Engineer: The target is Lysozyme inhibitor LprI-like N-terminal domain-containing protein, from Burkholderiaceae.

Target sequence: MKNITIAALLFAVSTAAFSDGPAFNCAKASSKVEKMICADSTLSSADSVNADMYKEALQTTDNQNRVKQEQRQWLKMRNACQTADCISKAYDTRYNQFQHERLVNSGAVNLDGSTGH

Starting nanobody, numbered sequentially along the chain: QLQLVETGGGLVKPGGSLRLSCVVSGFTISITWMAWVRQAPGKELEWVSSIYGKRGKTYYEDSVKGRFTISTDNAKNTLYLQMSSLKPEDTAVYYCARGGQFPRSYDYWGQGTQVTVSS

Predicted complex (target, then binder):
């Protein structure tokens, strides 16, 4: 069942350069999780979106250290995943967290997600 | 101040075209997955198309590929759906929705705009 030899060939042809690749260098991916992200275009896309949102959060927050700490904690959770589905759900969760914070910070919604009438 | 307002629906004959617009306030759509979803009479909601505007990532439901084009004007914070080669089965209320990369859930929706394709 696991005779996948895949050289992981890694997608040395990984296209992280300019399009939908992840925000990290796939040629230097060393962990199982990073290799799984690089091998899966959907996960690679989710990583690039996560990087966009993290960059915006750092640019708009009044507490960069909190945002950095939250991202490090989230990365530990993502990196504990053993399956692509787990990684996908980790990205979905973080995406929703970033998007909720953007709405709260702009005043568009209350902390509980409700809108004012 | 969060609002998603759809416009551009109407009555059109089979083979015709319409362009739907969704003006968004309260968040920037360029780094948000935005979607069009629709509901035909008596049917469940159906995902139509999604876009992540900053990176040009677009996805379409199979039955609309080649006929519908999703796009954004990030300066106007507006989402579009260009519909062509319309068929009677495209008749539905079309909603602009905010959600994730995949059609898993949507947290904010507009009031919808009616599209009717009929001879």
């Amino acid at each position: 069942m696991k005779n996948i030899t895949i050289a992981a060939l890694l997608f040395a042809v990984s296209t992280a350069a300019f399009s939908d690749g992840p925000a990290f260098n796939c040629a230097k991916a060393s962990s199982k999780v990073e290799k799984m992200i690089c091998a899966d275009s959907t996960l690679s896309s989710a990583d690039s979106v996560n990087a966009d949102m993290y960059k915006e959060a750092l640019q708009t927050t009044d507490n960069q250290n909190r945002v950095k700490q939250e991202q490090r904690q989230w990365l530990k959770m993502r990196n504990a995943c053993q399956t692509a589905d787990c990684i996908s759900k980790a990205y979905d969760t973080r995406y929703n967290q970033f998007q909720h914070e953007r709405l709260v910070n702009s005043g568009a919604v209350n902390l509980d997600g409700s809108t004012g009438h | 101040q969060l609002q998603l307002v759809e416009t551009g629906g109407g009555l059109v004959k089979p083979g015709g075209s319409l362009r739907l617009s969704c003006v968004v306030s309260g968040f920037t759509i360029s780094i948000t997955w935005m979607a069009w979803v629709r509901q035909a009479p008596g049917k469940e909601l159906e995902w139509v198309s999604s876009i992540y505007g900053k990176r040009g990532k677009t996805y379409y439901e199979d039955s609309v590929k080649g006929r519908f084009t999703i796009s954004t004007d990030n300066a106007k914070n507006t989402l579009y759906l260009q519909m062509s080669s319309l068929k009677p089965e495209d008749t539905a209320v079309y909603y602009c929705a905010r959600g994730g990369q995949f059609p898993r859930s949507y947290d904010y929706w507009g009031q919808g705009t009616q599209v009717t394709v009929s001879s």

Analyst: All structures and binding outcomes here are computed predictions rather than measurements.

Engineer: Is the variant with binder threonine 32 to tyrosine, in CDR1, predicted to be the better binder?

Analyst: No, predicted far worse, so the starting design remains the parent, the design each swap is made on. Thr32 hydrogen bonds to the target's Arg102, whereas the tyrosine variant has no reliable placement on the target. The ring may be too bulky here, though there are no new contacts to confirm that.

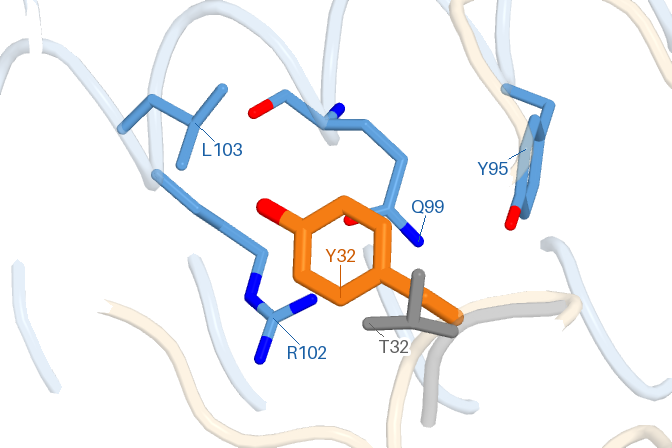
Threonine 32 to tyrosine, overlaid on the parent's pose, with the old side chain gray, the new one orange, and target Tyr95, Gln99, Arg102 and Leu103 blue. These views use one predicted model apiece and draw its polar contacts as dashes; the text counts only contacts that most of the models share.

Engineer: Say what proline 103 to serine, in CDR3, does to the interaction with the target.

Analyst: It tightens the predicted interaction, and this variant becomes the parent. Pro103 has no consistent partner, and serine only grazes the target's Asp92. Nearby, however, binder Gln101 gains a backbone hydrogen bond to Asp92 and rests against target Tyr95, while binder Tyr108 leaves target Val109. Proline restricts the backbone, so removing it plausibly lets the loop settle better.

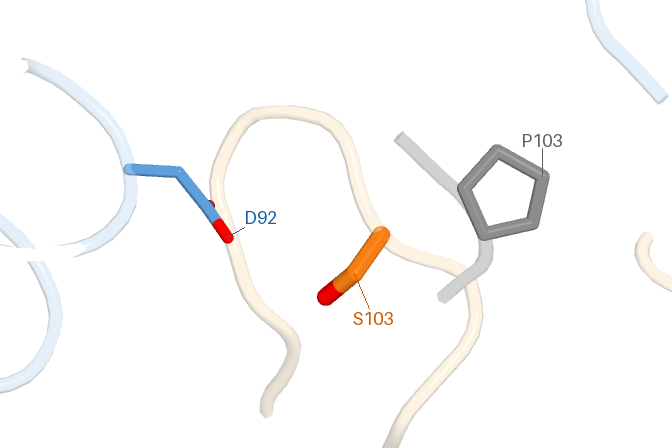
Proline 103 to serine beside target Asp92, with the old binder overlaid on the new pose.

Engineer: Is the lysine 57 to isoleucine variant, in CDR2, a poorer binder than the parent?

Analyst: No, it is predicted to be a better binder, and the swap is kept. Lys57 forms a salt bridge with target Asp20 and a hydrogen bond with target Ser45; isoleucine simply lies against Asp20. Binder Ile31 and Phe102 now reach target Met53 and Leu43 respectively, and binder Gln101 trades its Tyr95 contact for a hydrogen bond to the backbone of target Thr42. A better overall fit may outweigh the lost polar bonds.

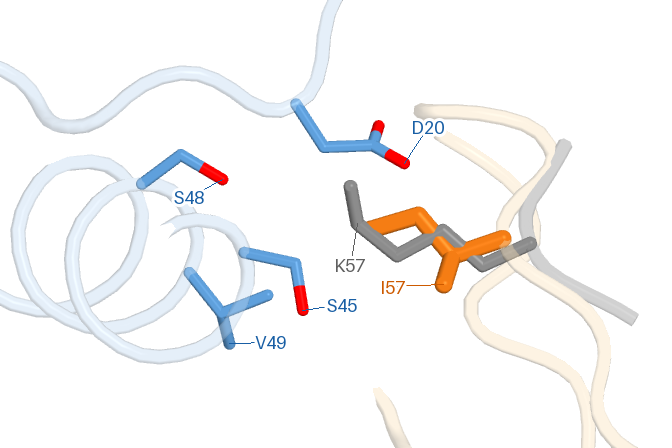
Lysine 57 to isoleucine, with target Asp20, Ser45, Ser48 and Val49.

Engineer: Would ordering isoleucine 31 to glutamine, in CDR1, give me a better binder than I have now?

Analyst: No, a far worse one is predicted. Ile31 lies against the target's Met53, Glu56 and Arg102, and its backbone hydrogen bonds to target Gln99. Glutamine keeps no lasting contact, and the nanobody adopts a different pose. This parent seems to rely on that nonpolar side chain to hold CDR1 in place.

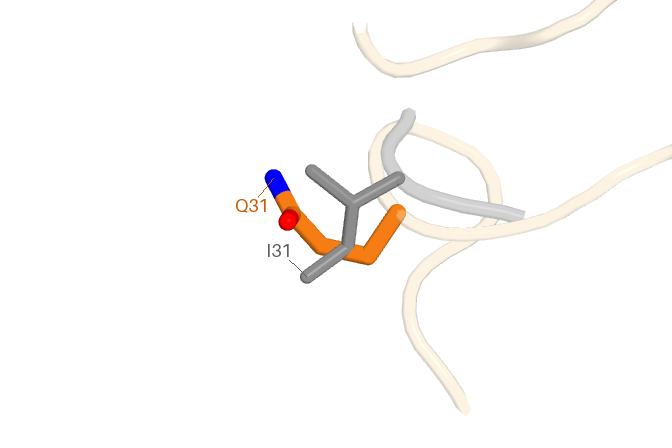
Isoleucine 31 to glutamine, with the old binder overlaid on the new pose and no target residue near enough to draw.

Engineer: Is threonine 32 to valine predicted to give the better binder?

Analyst: No, predicted worse. Valine has nearly the shape of threonine but lacks its hydroxyl. It touches target Gln99, and the hydrogen bond to target Arg102 disappears. Binder Phe27 and Ile31 also lose contacts, and binder Tyr52 loses its hydrogen bond to target Asp52. Together with the tyrosine step, this suggests that the position prefers a small polar side chain.

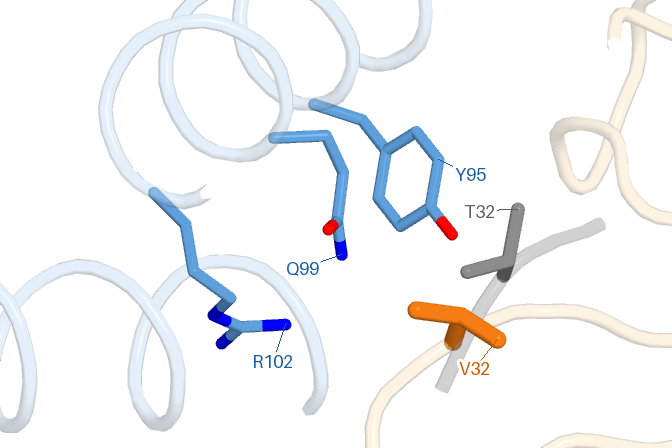
Threonine 32 to valine, with target Tyr95, Gln99 and Arg102.

Engineer: What does arginine 55 to leucine, in CDR2, do to the interaction?

Analyst: It loosens the predicted interaction severely. Arg55 lies along the target's Ser48 and forms a salt bridge with its Asp52. With leucine, no dependable complex emerges. A shorter, uncharged side chain cannot pair with that carboxylate, which is the likely cost.

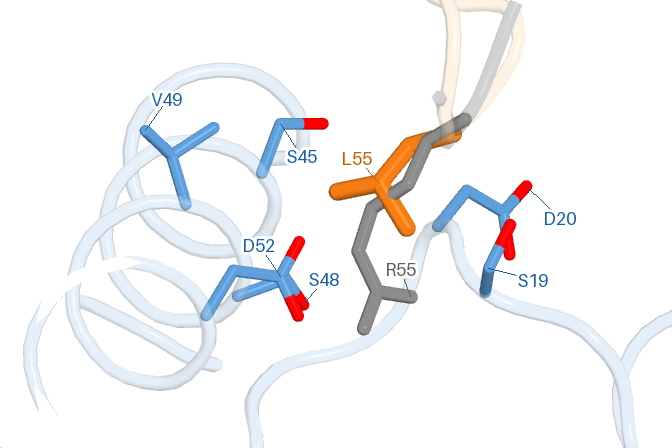
Arginine 55 to leucine, with target Asp20, Ser45, Ser48, Val49 and Asp52.

Engineer: Is the isoleucine 31 to phenylalanine variant a poorer binder than the parent?

Analyst: No, it is modelled as equivalent, and Ile31 stays. Phenylalanine meets the same target residues, Met53, Glu56 and Arg102, and preserves the backbone hydrogen bond to Gln99. Binder Leu2 and Tyr108 lose touch with target Leu103. The site apparently has room for a larger nonpolar group without rewarding it.

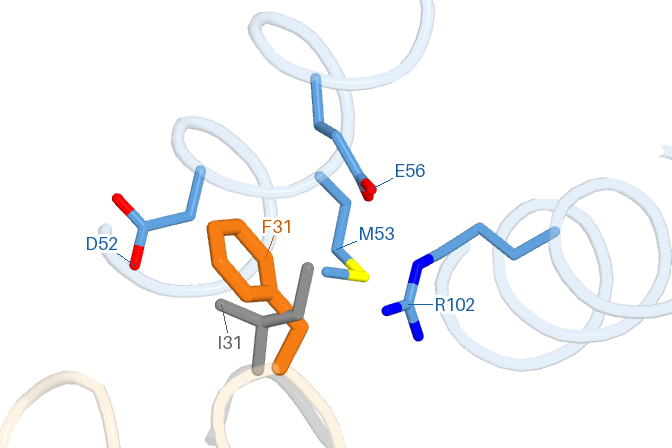
Isoleucine 31 to phenylalanine, with target Asp52, Met53, Glu56 and Arg102.

Engineer: Would ordering glutamine 101 to threonine, in CDR3, give me a better binder?

Analyst: No, expect a worse binder. Gln101 hydrogen bonds to the backbone of target Thr42 and sits against target Ala46. Threonine merely brushes target Asp92, and binder Phe102 loses its backbone hydrogen bond to that residue. Threonine is polar too, but probably too short to span the gap to Thr42.

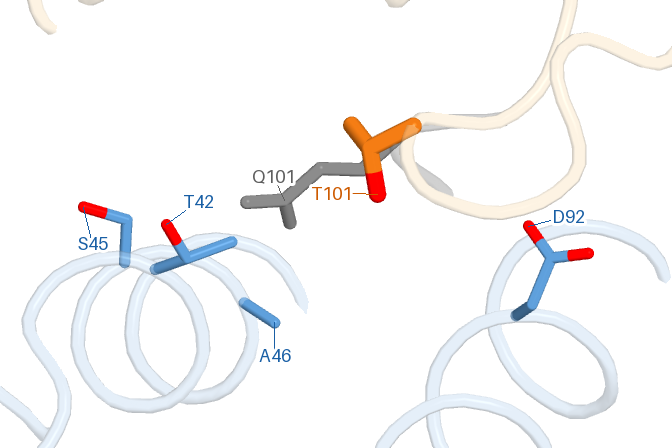
Glutamine 101 to threonine, with target Thr42, Ser45, Ala46 and Asp92.

Engineer: Is the lysine 54 to methionine variant, in CDR2, predicted to be the better binder?

Analyst: No, predicted worse. Methionine still leans on target Asp52 but cannot make lysine's salt bridge to it. The pose shifts: binder Thr32 and Gly99 gain hydrogen bonds, while binder Gln101 and Phe102 lose their links to target Thr42 and Leu43 respectively. As with Arg55, positive charge beside Asp52 appears to matter.

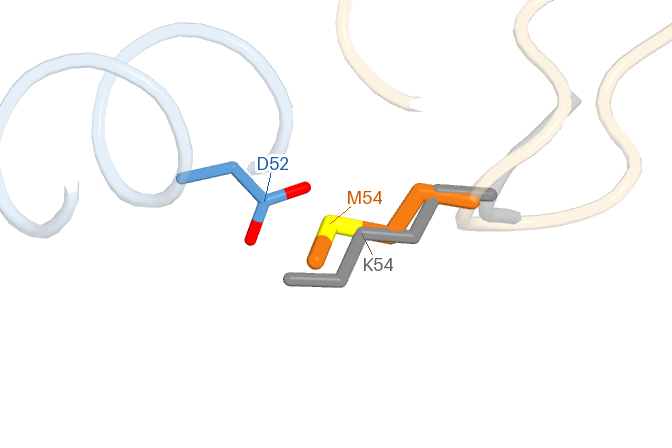
Lysine 54 to methionine beside target Asp52.

Engineer: Say what isoleucine 31 to leucine does to the interaction.

Analyst: Nothing notable; the predicted interaction holds, and the parent is unchanged. Leucine stays against target Met53, though it no longer nestles against Glu56 and Arg102. Its backbone hydrogen bonds to both target Gln99 and Arg102, and binder Tyr52 gains contact with Met53. These small exchanges seem to cancel.

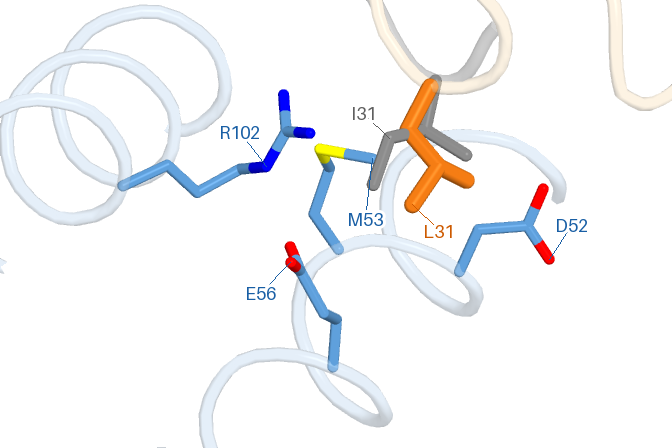
Isoleucine 31 to leucine, with target Asp52, Met53, Glu56 and Arg102.

Engineer: Is the glycine 99 to isoleucine variant, in CDR3, a poorer binder than the parent?

Analyst: Yes, far poorer in the prediction. Gly99 only skims target Tyr95, yet the isoleucine variant cannot be placed with any certainty. So light a contact does not explain the loss. The loop may need glycine's small size or its backbone freedom.

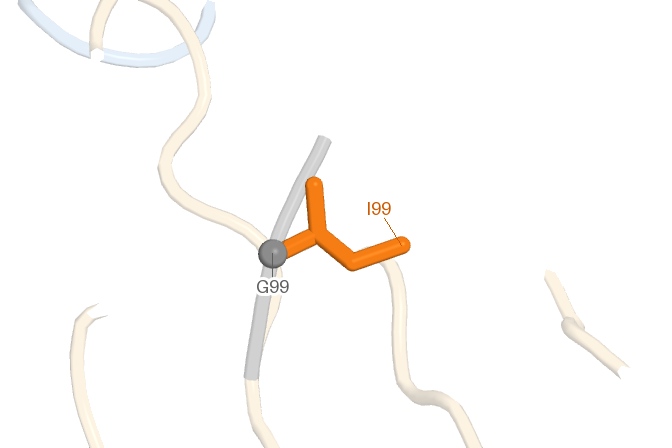
Glycine 99 to isoleucine, overlaid on the parent's pose, with no target residue near enough to draw.

Engineer: Would ordering tyrosine 108 to phenylalanine, in CDR3, give me a better binder?

Analyst: No, an equivalent one is predicted, so Tyr108 stays. Either ring rests on target Leu103. Phenylalanine also reaches target Thr115, while binder Leu2 loses its contact with Leu103. The hydroxyl makes no hydrogen bond to the target in this parent, which may be why it is dispensable.

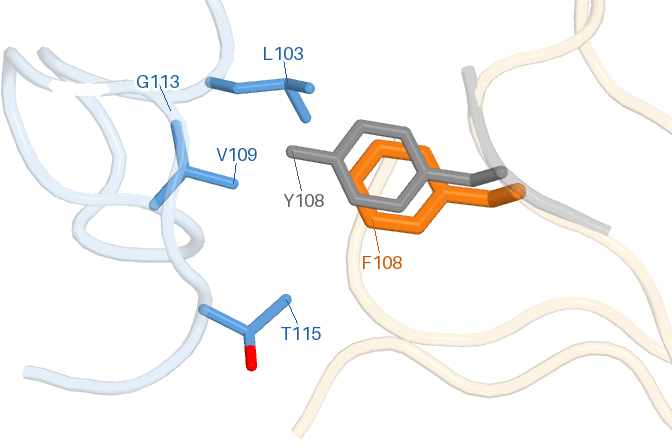
Tyrosine 108 to phenylalanine, with target Leu103, Val109, Gly113 and Thr115.

Engineer: Is tyrosine 52 to arginine, in CDR2, predicted to give the better binder?

Analyst: No, predicted far worse. Binder Tyr52 covers target Val49 and hydrogen bonds to target Asp52, while the arginine variant finds no convincing binding mode. Arginine could in principle pair with aspartate, but it removes the ring and adds charge beside the binder's Lys54 and Arg55. Either effect might be responsible.

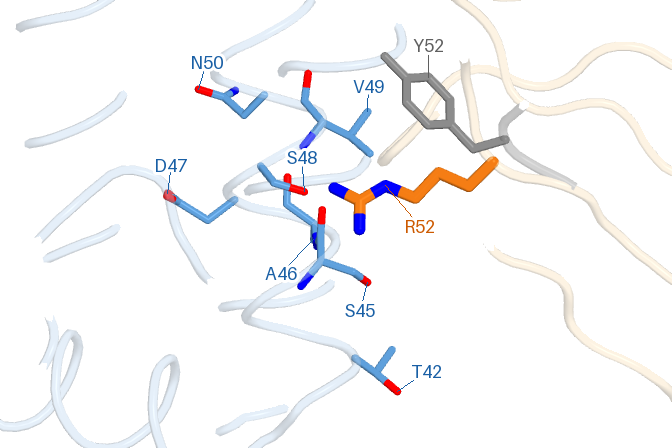
Tyrosine 52 to arginine, overlaid on the parent's pose, with target Ser45, Ala46, Ser48 and Val49 among the residues drawn.

Engineer: What does phenylalanine 102 to tyrosine, in CDR3, do to the interaction?

Analyst: It greatly loosens the modelled interaction. Phe102 is tucked among the target's Thr42, Leu43, Ala46, Ser88 and Asp92, with a backbone hydrogen bond to Asp92. The tyrosine variant yields no trustworthy arrangement. The only addition is a hydroxyl, so this niche between helices probably has little tolerance for a longer ring with a polar tip.

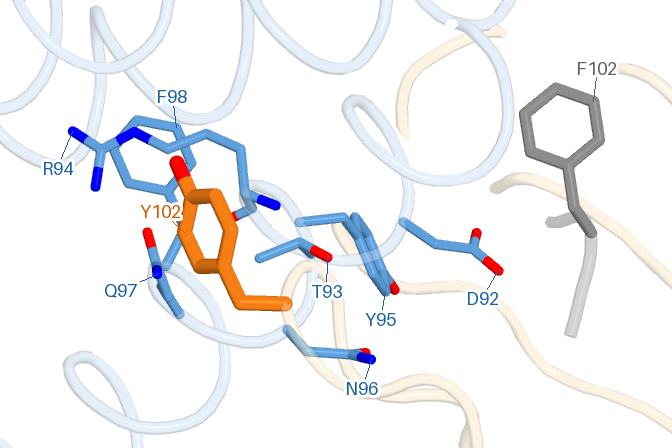
Phenylalanine 102 to tyrosine, overlaid on the parent's pose, with target residues Asp92 through Phe98.

Engineer: Is the glycine 100 to tyrosine variant, in CDR3, a poorer binder than the parent?

Analyst: No, it is predicted to be a better binder, and it becomes the parent. Gly100 makes only glancing contact with the target's Asp92, Tyr95 and Asn96. Tyrosine lies against all three and hydrogen bonds to Asn96, while binder Tyr52 gains contact with target Met53. The ring seems to fill vacant space along the helix, whereas adding bulk at neighbouring Gly99 is costly.

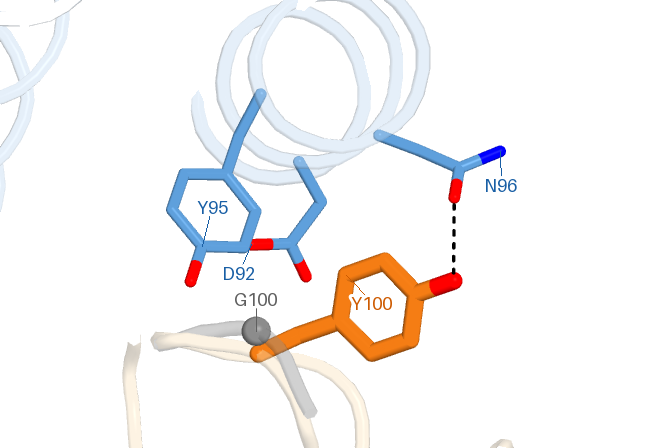
Glycine 100 to tyrosine, with target Asp92, Tyr95 and Asn96.

Engineer: Would ordering isoleucine 31 to glutamine on this parent give me a better binder?

Analyst: No, an equivalent binder is predicted, and Ile31 stays. Glutamine gives up isoleucine's packing with target Met53 and Arg102, but hydrogen bonds to target Glu56 and, through its backbone, to Gln99 and Arg102. The pose shifts, and binder Tyr52 and Lys54 lose their polar bonds to target Asp52. The same swap is far worse on the earlier parent, which differs only at position 100, so Tyr100 may anchor the nanobody well enough to absorb it.

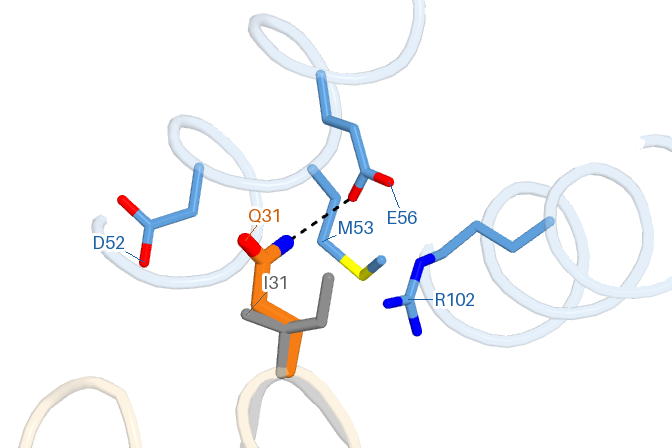
Isoleucine 31 to glutamine, with target Asp52, Met53, Glu56 and Arg102.

Engineer: Is phenylalanine 102 to tyrosine predicted to give the better binder on this parent?

Analyst: No, predicted worse. Tyrosine hydrogen bonds to the backbone of target Thr42 and Leu43, but loses phenylalanine's close packing with Leu43 and Ala46. The pose shifts, and binder Gln101 loses hydrogen bonds to target Ser45 and Asp92. Tyr100 may again soften the damage, yet the hydroxyl still appears to disturb the fit.

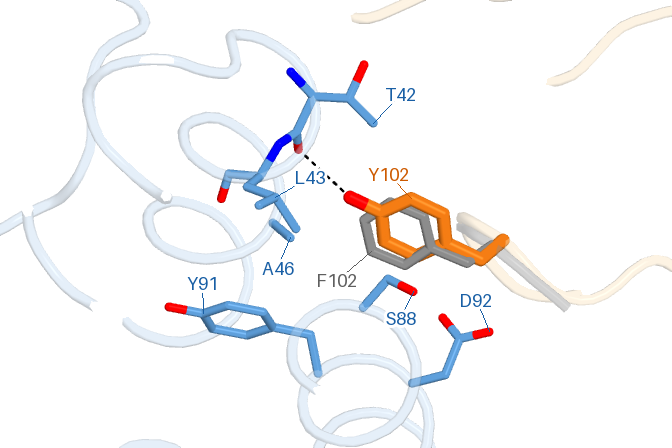
Phenylalanine 102 to tyrosine, with target Thr42, Leu43, Ala46, Ser88, Tyr91 and Asp92.

Engineer: Which design comes out best overall?

Analyst: The one carrying proline 103 to serine, lysine 57 to isoleucine and glycine 100 to tyrosine. It is predicted to bind far better than the start, with a confidently modelled interface.

Its sequence: QLQLVETGGGLVKPGGSLRLSCVVSGFTISITWMAWVRQAPGKELEWVSSIYGKRGITYYEDSVKGRFTISTDNAKNTLYLQMSSLKPEDTAVYYCARGYQFSRSYDYWGQGTQVTVSS

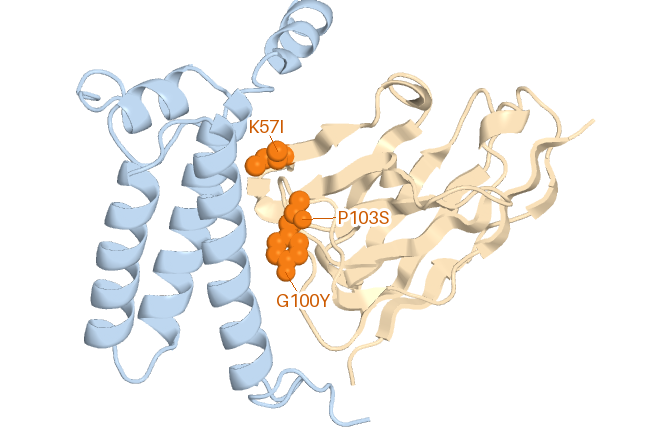
The final complex, with the target pale blue, the binder pale orange and the side chains that differ from the start as orange spheres.

Engineer: What does this target want from a binder?

Analyst: In CDR3, the predictions favor Tyr100 against the target's Asp92, Tyr95 and Asn96, the long polar Gln101 reaching target Thr42, and the plain ring of Phe102 beside target Leu43 and Ala46. They prefer glycine at binder position 99 and serine over proline at 103, while either tyrosine or phenylalanine serves at 108.

In CDR2, they favor the positive Lys54 and Arg55 around target Asp52, the aromatic Tyr52 over target Val49 and Met53, and isoleucine rather than lysine at binder position 57. In CDR1, they favor the small polar Thr32, and a nonpolar residue is the safer choice at 31. Binder Phe27 and Trp33 cover target Leu103 and Tyr95, though no swap tests them.

The predictions argue against bulk at binder positions 32 and 99, removing the charge at 54 or 55, arginine at 52, shortening 101, and a hydroxyl on the ring at 102.